Reading a minibinder interface on a cyanobacterial regulator

The target is a putative transcriptional regulator from Cyanobacteriota, and the sequence used here may be just one domain of it. The binding site lies mostly near its N-terminus, where helices and loops present a mix of hydrophobic, polar and charged side chains.

Target sequence: MAKKPLSPLKKLRMLQNLTQKELADILGVTQDTVANWERGRAIPRLTIPQFKTLLVVLKVAPEELPDDFSPPRTYSEDTSIMQSEDN

The starting minibinder, 86 residues long: SNNNSSSRSNKKKKLGPGRYRIELVKDGEKDEEPLRLPIILELEGKSVDEIAKDAVRQIREKYGVELSEEEIEAIAFIVEFILKAQ

Folding the sequences together gives this model.
């Protein structure tokens, strides 16, 4: 019960060495907004420009961005990746 | 083909056999400055968990910074990513 998987947003953001504040400033939202997305306290509602900006700053293709930013996807946020399609 | 995964800016730099320099960012509270904390990872003969614990120890010793459990989990994720990208 004590362990909580990381938000996929937090994973991607940290790979780009971005703080929550920096990402928030880039997207035009508050730091608390980003923090809430990463903790699953709020479902992100992004405008299309914000979504495009997110892809650019996280340096990911659209298929690499998860369907939601919330950590509570069970086991791990990468469950869909763990499915073996060629086995 | 050109893989976008190889173009990611993760600030990791290989320094030698099993040695990487990475930069951890630590979010600040609303009125606090965030921190950028360069550390050296030594991967040889160590598990992800051991490497992450060494990183936490480095941060505490070099910068006097205590990390939350969530931040420690983030370090473990970065370590795992580096191991997979070797």

All structures here are computed, and every verdict on binding is a prediction from a modeled interface score, with nothing measured.

In the starting model, the binder's second helix lies against target L6, K10, K11, M14 and L15. Its second and third strands and nearby loops meet a more polar region that includes target R13, N17, T19, Q20 and E22. Each trial mutates the parent, meaning the best design so far, and is compared with it. Mutations are always in the binder, and target residues are marked as such.

1. Q: What do R8F and E70D do? Loop residue R8 only grazes target Q16 and K59, while E70, on the second helix, forms a salt bridge with target K10. A: The variant is expected to be a much stronger binder and becomes the parent. D70 keeps the salt bridge and also rests against target K4 and L6, and binder I78 gains target L15. F8 has no steady partner, and binder G28 loses a backbone hydrogen bond to target Q31. The shorter acid may seat the helix better, though removing an arginine near a lysine-rich surface could also help.

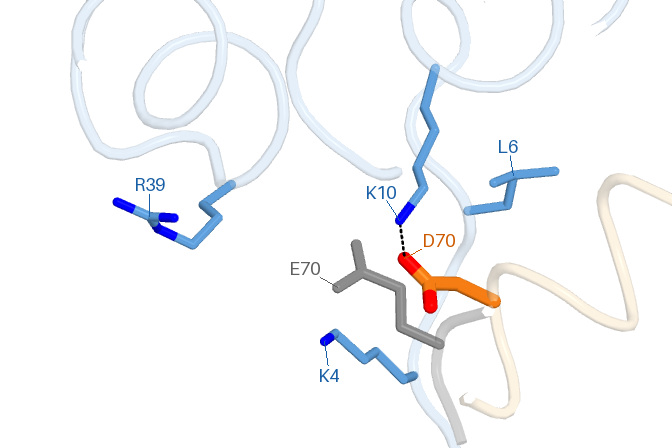
E70D beside target K4, L6, K10 and R39, with the old side chain gray, the new one orange and target residues blue. Dashes in these pictures mark polar contacts in a single prediction; the text goes by what most predictions agree on, which may be fewer bonds.

2. Q: How does the design respond to V25I and P34D? V25, on the second strand, contacts target M14, N17, L18 and T19, and loop residue P34 leans on target T19. A: The pair is predicted to be tolerated, with no real gain, so the parent stays. D34 adds a hydrogen bond to target T19 and a salt bridge to target K21. However, the binder shifts, I25 lacks the contact with target M14, and D70 loses its salt bridge. Gains and losses may cancel.

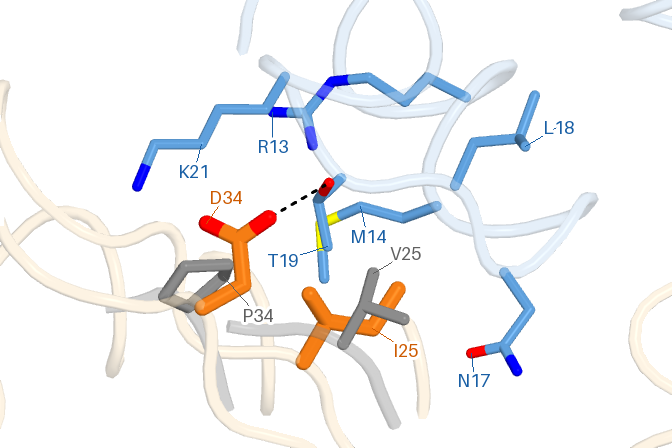
V25I and P34D with target R13, M14, N17, L18, T19 and K21.

3. Q: What if P34D, next to target T19, comes with D70K, which replaces the acid touching target K4, L6 and K10? A: The variant is inferior by the score and is set aside. D34 again hydrogen-bonds to target T19, but K70 hardly reaches the target. Since P34D was part of a neutral pair before, the likelier cause is the positive charge now facing target K10.

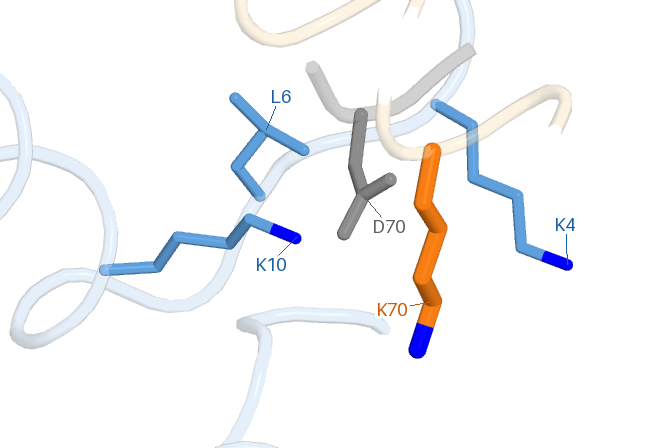
D70K with target K4, L6 and K10.

4. Q: What comes of S9L and L24I? Loop residue S9 has no lasting target contact, and L24, on the second strand, touches target M14. A: The pair is predicted to be advantageous, and both mutations are carried forward. L9 merely brushes target Q16 and N17, and I24 only skims target M14, so the contacts do not explain the gain.

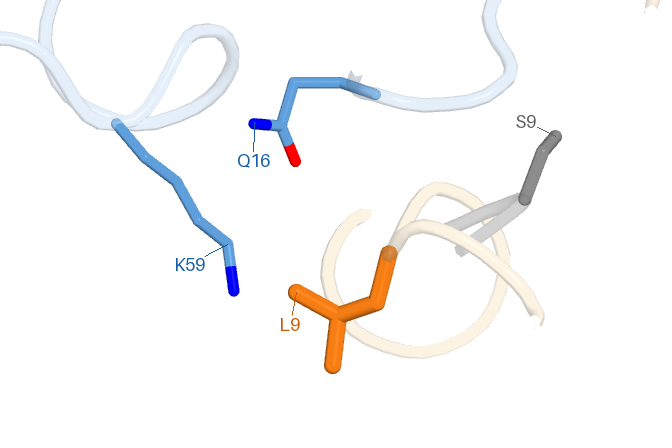
S9L near target Q16 and K59, with the old binder overlaid on the new pose.

5. Q: How do I40V and F81Q fare? I40, on the third strand, has no steady target partner, while F81, on the second helix, rests on target L15. A: They are predicted to stabilize the complex, giving a new parent. V40 stays out of contact, and Q81 still meets target L15. Glutamine may supply enough packing while suiting a partly exposed position, but the two mutations are not tested separately.

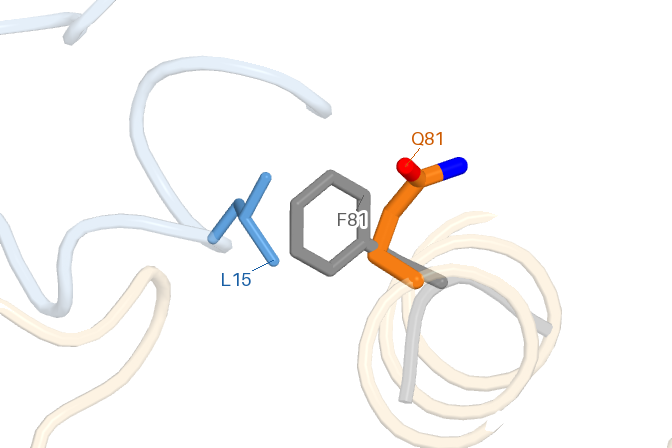
F81Q beside target L15.

6. Q: What happens with N10G and E23N? Loop residue N10 hydrogen-bonds to the backbone of target L15, and E23, on the second strand, to target N17. A: The variant is about level by the score, and the parent is retained. Both hydrogen bonds give way to glancing contacts, which suggests that neither is essential in this setting.

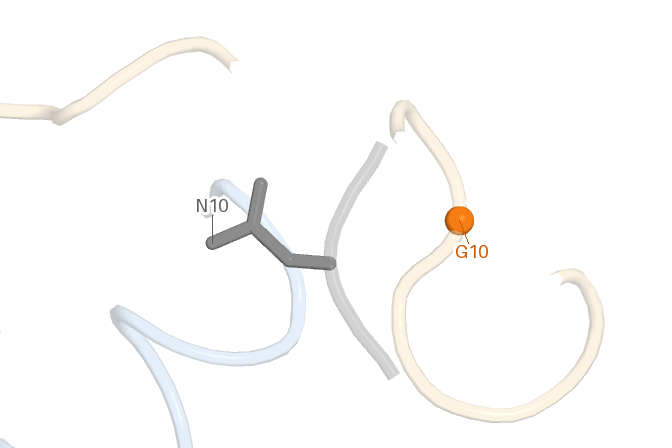
N10G, with the old binder overlaid on the new pose and no target residue near enough to draw.

7. Q: What is the effect of D27F and I78W? Loop residue D27 forms a salt bridge with target R13 and a hydrogen bond to the backbone of target Q20, although it sits near the like-charged target E38. I78, on the second helix, contacts target M14 and L15. A: The pair is predicted to be severely damaging and is dropped. No reliable bound arrangement emerges, so new contacts cannot be read. Phenylalanine cannot make the aspartate's polar bonds, and tryptophan may crowd the helix face.

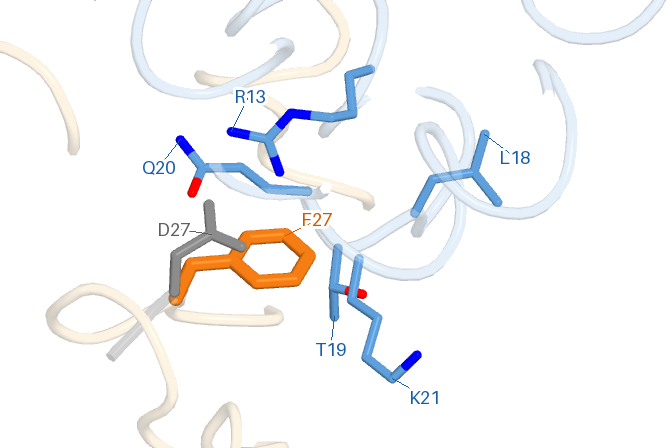
D27F, overlaid on the parent's pose, near target R13, L18, T19, Q20 and K21.

8. Q: What about D27Y with F77M? D27 holds target R13 and Q20, and F77, on the second helix, lies across target K11, L12 and L15. A: A much weaker binder is expected, so the parent stands. Again the model cannot place the binder with confidence. Tyrosine offers a hydroxyl but no charge for the arginine, and methionine lacks the broad ring of phenylalanine, so either could be responsible.

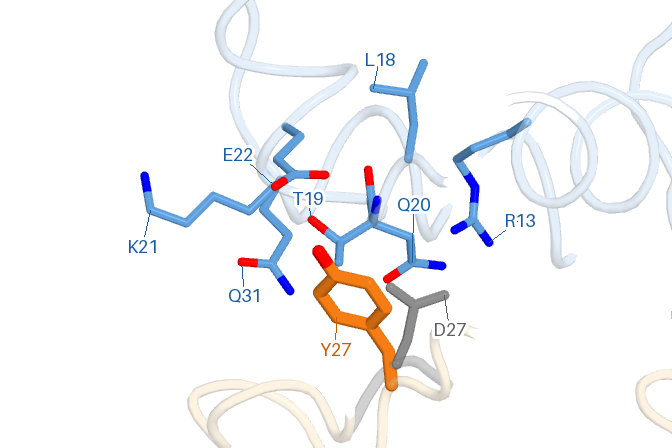
D27Y, overlaid on the parent's pose, among target residues including R13, T19, Q20 and Q31.

9. Q: How does N10G behave alongside E71D? N10 bonds to the backbone of target L15, while E71, on the second helix, just grazes target K10. A: This combination is far inferior by the score and is not kept. Neither new residue holds a contact, and the binder shifts, with V25 losing target M14 and both D70 and A74 losing target L6. N10G was tolerated in trial 6, which points to E71D or the combination, perhaps because aspartate favors helices less than glutamate does.

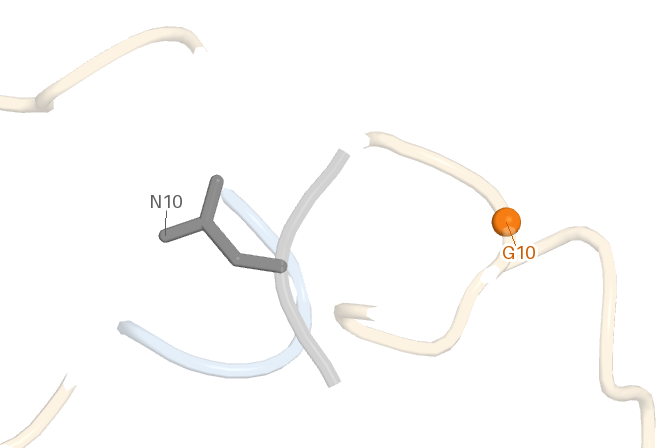
N10G, with the old binder superposed on the new pose and no target residue within drawing range.

10. Q: What follows from V25K and R36L? V25 sits against target M14, N17 and T19. R36, on the third strand, hydrogen-bonds to target N17 and pairs with target E22. A: The mutations are predicted to destabilize the complex greatly and are discarded. L36 has no steady contact, while K25 takes over the bonds to target E22 and the target N17 backbone in a shifted pose. Reaching the same partners from another strand apparently does not replace the original geometry.

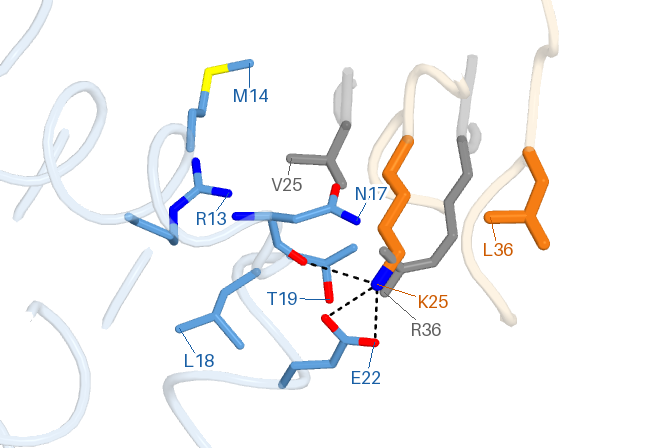
V25K and R36L with target R13, M14, N17, L18, T19 and E22.

11. Q: How does the second helix take E73R and A74M? E73 touches target L6, and A74 meets target L6 and M14. A: The variant is expected to be a far weaker binder, leaving the parent in place. R73 bonds to the backbone of target K4, and M74 adds target K10 and K11. Yet D70 loses its salt bridge, and I78 loses target M14 and L15. The larger side chain at 74 may wedge its neighbors away from the target.

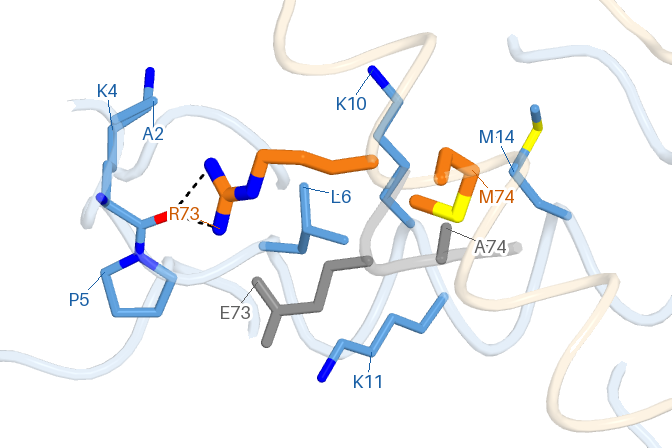
A74M and E73R among target residues including K4, L6, K10, K11 and M14.

12. Q: And A74I with F77Y? On that same helix, A74 faces target L6 and M14, and F77 covers target K11, L12 and L15. A: These are predicted to be highly damaging and are not adopted. I74 also reaches target K10 and K11, but Y77 lacks the contact with target L12, and D70 loses target L6. Crowding at 74 is again plausible, though the added hydroxyl at 77 may also suit the leucines poorly.

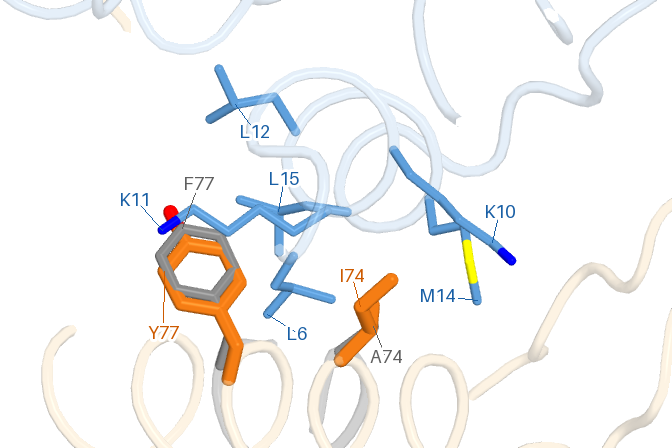
A74I and F77Y with target L6, K10, K11, L12, M14 and L15.

13. Q: What do D49E and A74D bring? D49, on the first helix, has no regular target contact, whereas A74 nestles against target L6 and M14. A: The result is far inferior by the score, and the parent remains. D74 forms a salt bridge with target K10 but gives up target L6, and as the binder shifts, V25 loses target M14 and N17. A charge in this hydrophobic spot is probably costly. All three replacements for A74 are larger than alanine, though each comes with another mutation.

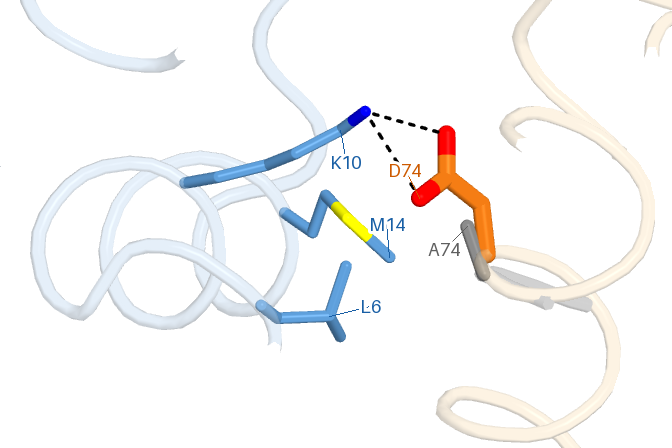
A74D near target L6, K10 and M14, with the old binder overlaid on the new pose.

14. Q: Where do L9K and E73I lead? In the current parent, the loop backbone at L9 hydrogen-bonds to target Q16, and helix residue E73 contacts target L6. A: They are predicted to destabilize the complex sharply and are left behind. K9 lies against target N17 without the backbone bond, and I73 still touches target L6. Both mutations make the binder more positive, which may be unfavorable at a lysine-rich site.

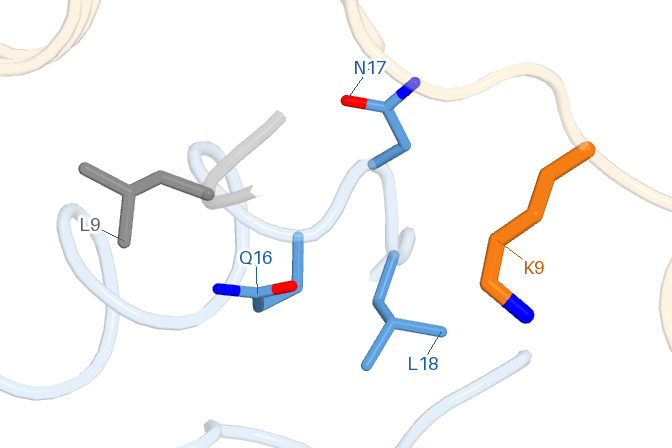
L9K near target Q16, N17 and L18, with the old binder overlaid on the new pose.

15. Q: What if N10V and Q81I are combined? N10 bonds to the backbone of target L15, and helix residue Q81 rests against the same leucine. A: A much weaker binder is expected, and neither mutation is kept. Both new side chains touch target L15, but valine cannot make the asparagine's hydrogen bond. That bond was dispensable in trial 6, so the contacts alone leave the drop unexplained.

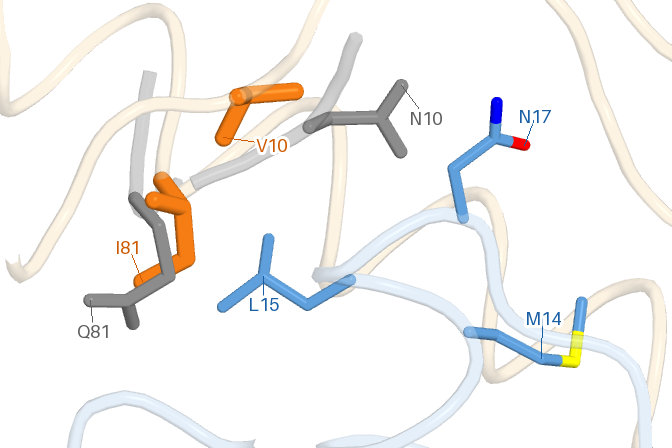
N10V and Q81I with target M14, L15 and N17.

16. Q: How do L9Q and E69N compare with the parent? L9 makes its backbone bond to target Q16, and E69, on the second helix, lightly brushes target K3. A: The variant is greatly inferior by the score and is set aside. Q9 bonds to target K59 instead, and N69 has no steady partner. A rearranged loop or the loss of an acid near the target's lysines could account for this.

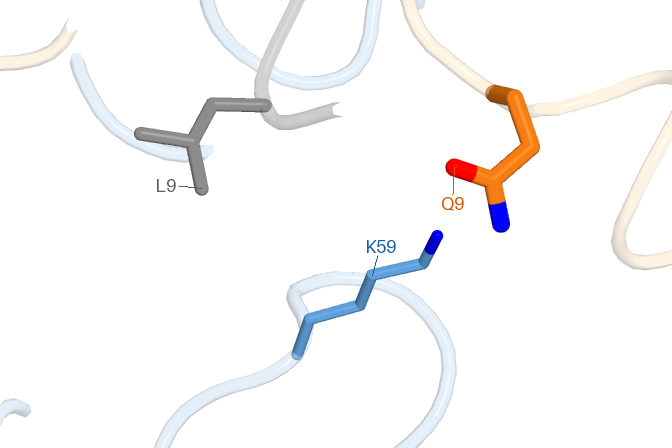
L9Q near target K59, with the old binder overlaid on the new pose.

17. Q: What results from S7I and L35I? The loop backbone at S7 hydrogen-bonds to target K59, while L35, on the third strand, makes no consistent target contact. A: The pair is predicted to be very damaging, and the parent is unchanged. The model finds no dependable pose. Isoleucine branches close to the backbone and might disturb the loop or the binder's own packing, but there are no contacts to confirm this.

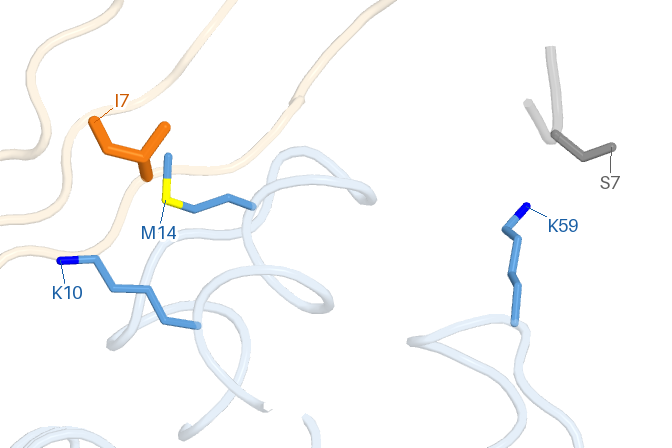
S7I, overlaid on the parent's pose, near target K10, M14 and K59.

18. Q: What do the loop mutations F8I and D27P do? F8 only skims target Q16 and K59, while D27 bonds to target R13 and Q20. A: They are predicted to destabilize the complex severely and are dropped. As in the other trials that replace D27, the binder's placement is uncertain. Proline removes the charge and constrains the backbone, making it the likelier cause, although F8I may contribute.

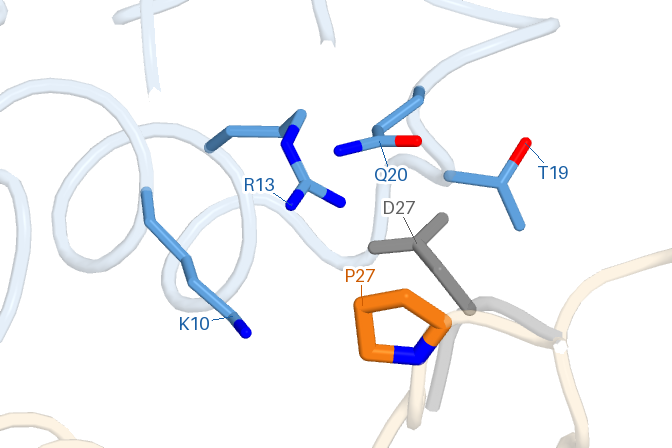
D27P, overlaid on the parent's pose, near target K10, R13, T19 and Q20.

19. Q: How do N10D and F77L turn out? N10 bonds to the backbone of target L15, and F77 spans target K11, L12 and L15. A: The variant is expected to be a far weaker binder, so the parent stays. In a shifted pose, D10 pairs with target K59, while L77 retains only target K11. The new salt bridge may draw the loop aside, and leucine may be too small to cover the patch under the ring.

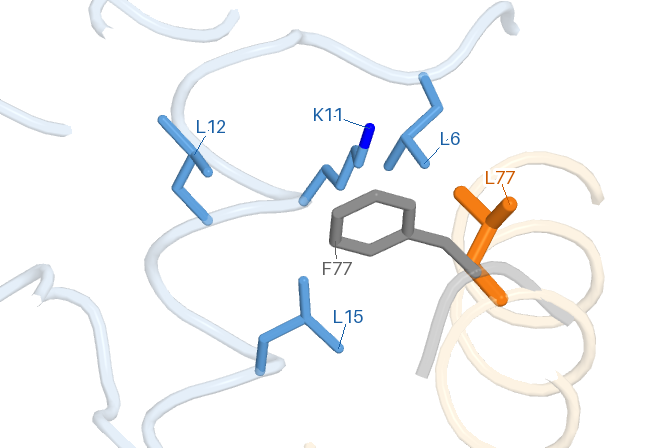
F77L with target L6, K11, L12 and L15.

The best design overall is the one from trial 5. It carries R8F, S9L, L24I, I40V, E70D and F81Q, has a confidently modeled interface, and is expected to be a much stronger binder than the start.

Its sequence: SNNNSSSFLNKKKKLGPGRYRIEIVKDGEKDEEPLRLPIVLELEGKSVDEIAKDAVRQIREKYGVELSEDEIEAIAFIVEQILKAQ

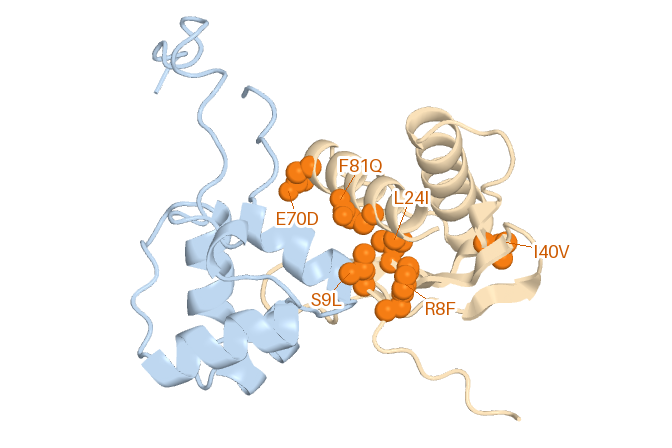
The whole final complex, with the target pale blue, the binder pale orange and side chains that differ from the start as orange spheres.

What does this target want from a binder? Because mutations come in pairs, the preferences at single positions are inferences. The predictions favor a helix fitted closely against target L6, M14 and L15, with a short acid at binder position 70 for target K10, a small alanine at 74, phenylalanine at 77 and isoleucine at 78. Glutamate at 73 and glutamine at 81 complete that face, so its edges need not be hydrophobic.

On the polar side, the predictions favor aspartate at binder position 27 for target R13 and the target Q20 backbone, arginine at 36 for target N17 and E22, and a branched hydrophobic residue at 25. The binder loop holding S7, L9 and N10 adds hydrogen bonds to target K59, Q16 and L15, though the bond from N10 can be spared in at least one setting.

They disfavor bulk or charge at 74, replacing D27 or F77, and adding positive charge near the target's lysines. Above all, they favor preserving the fit of the whole interface, since several variants gain a salt bridge or hydrogen bond, lose packing elsewhere, and are predicted to bind no better or far worse.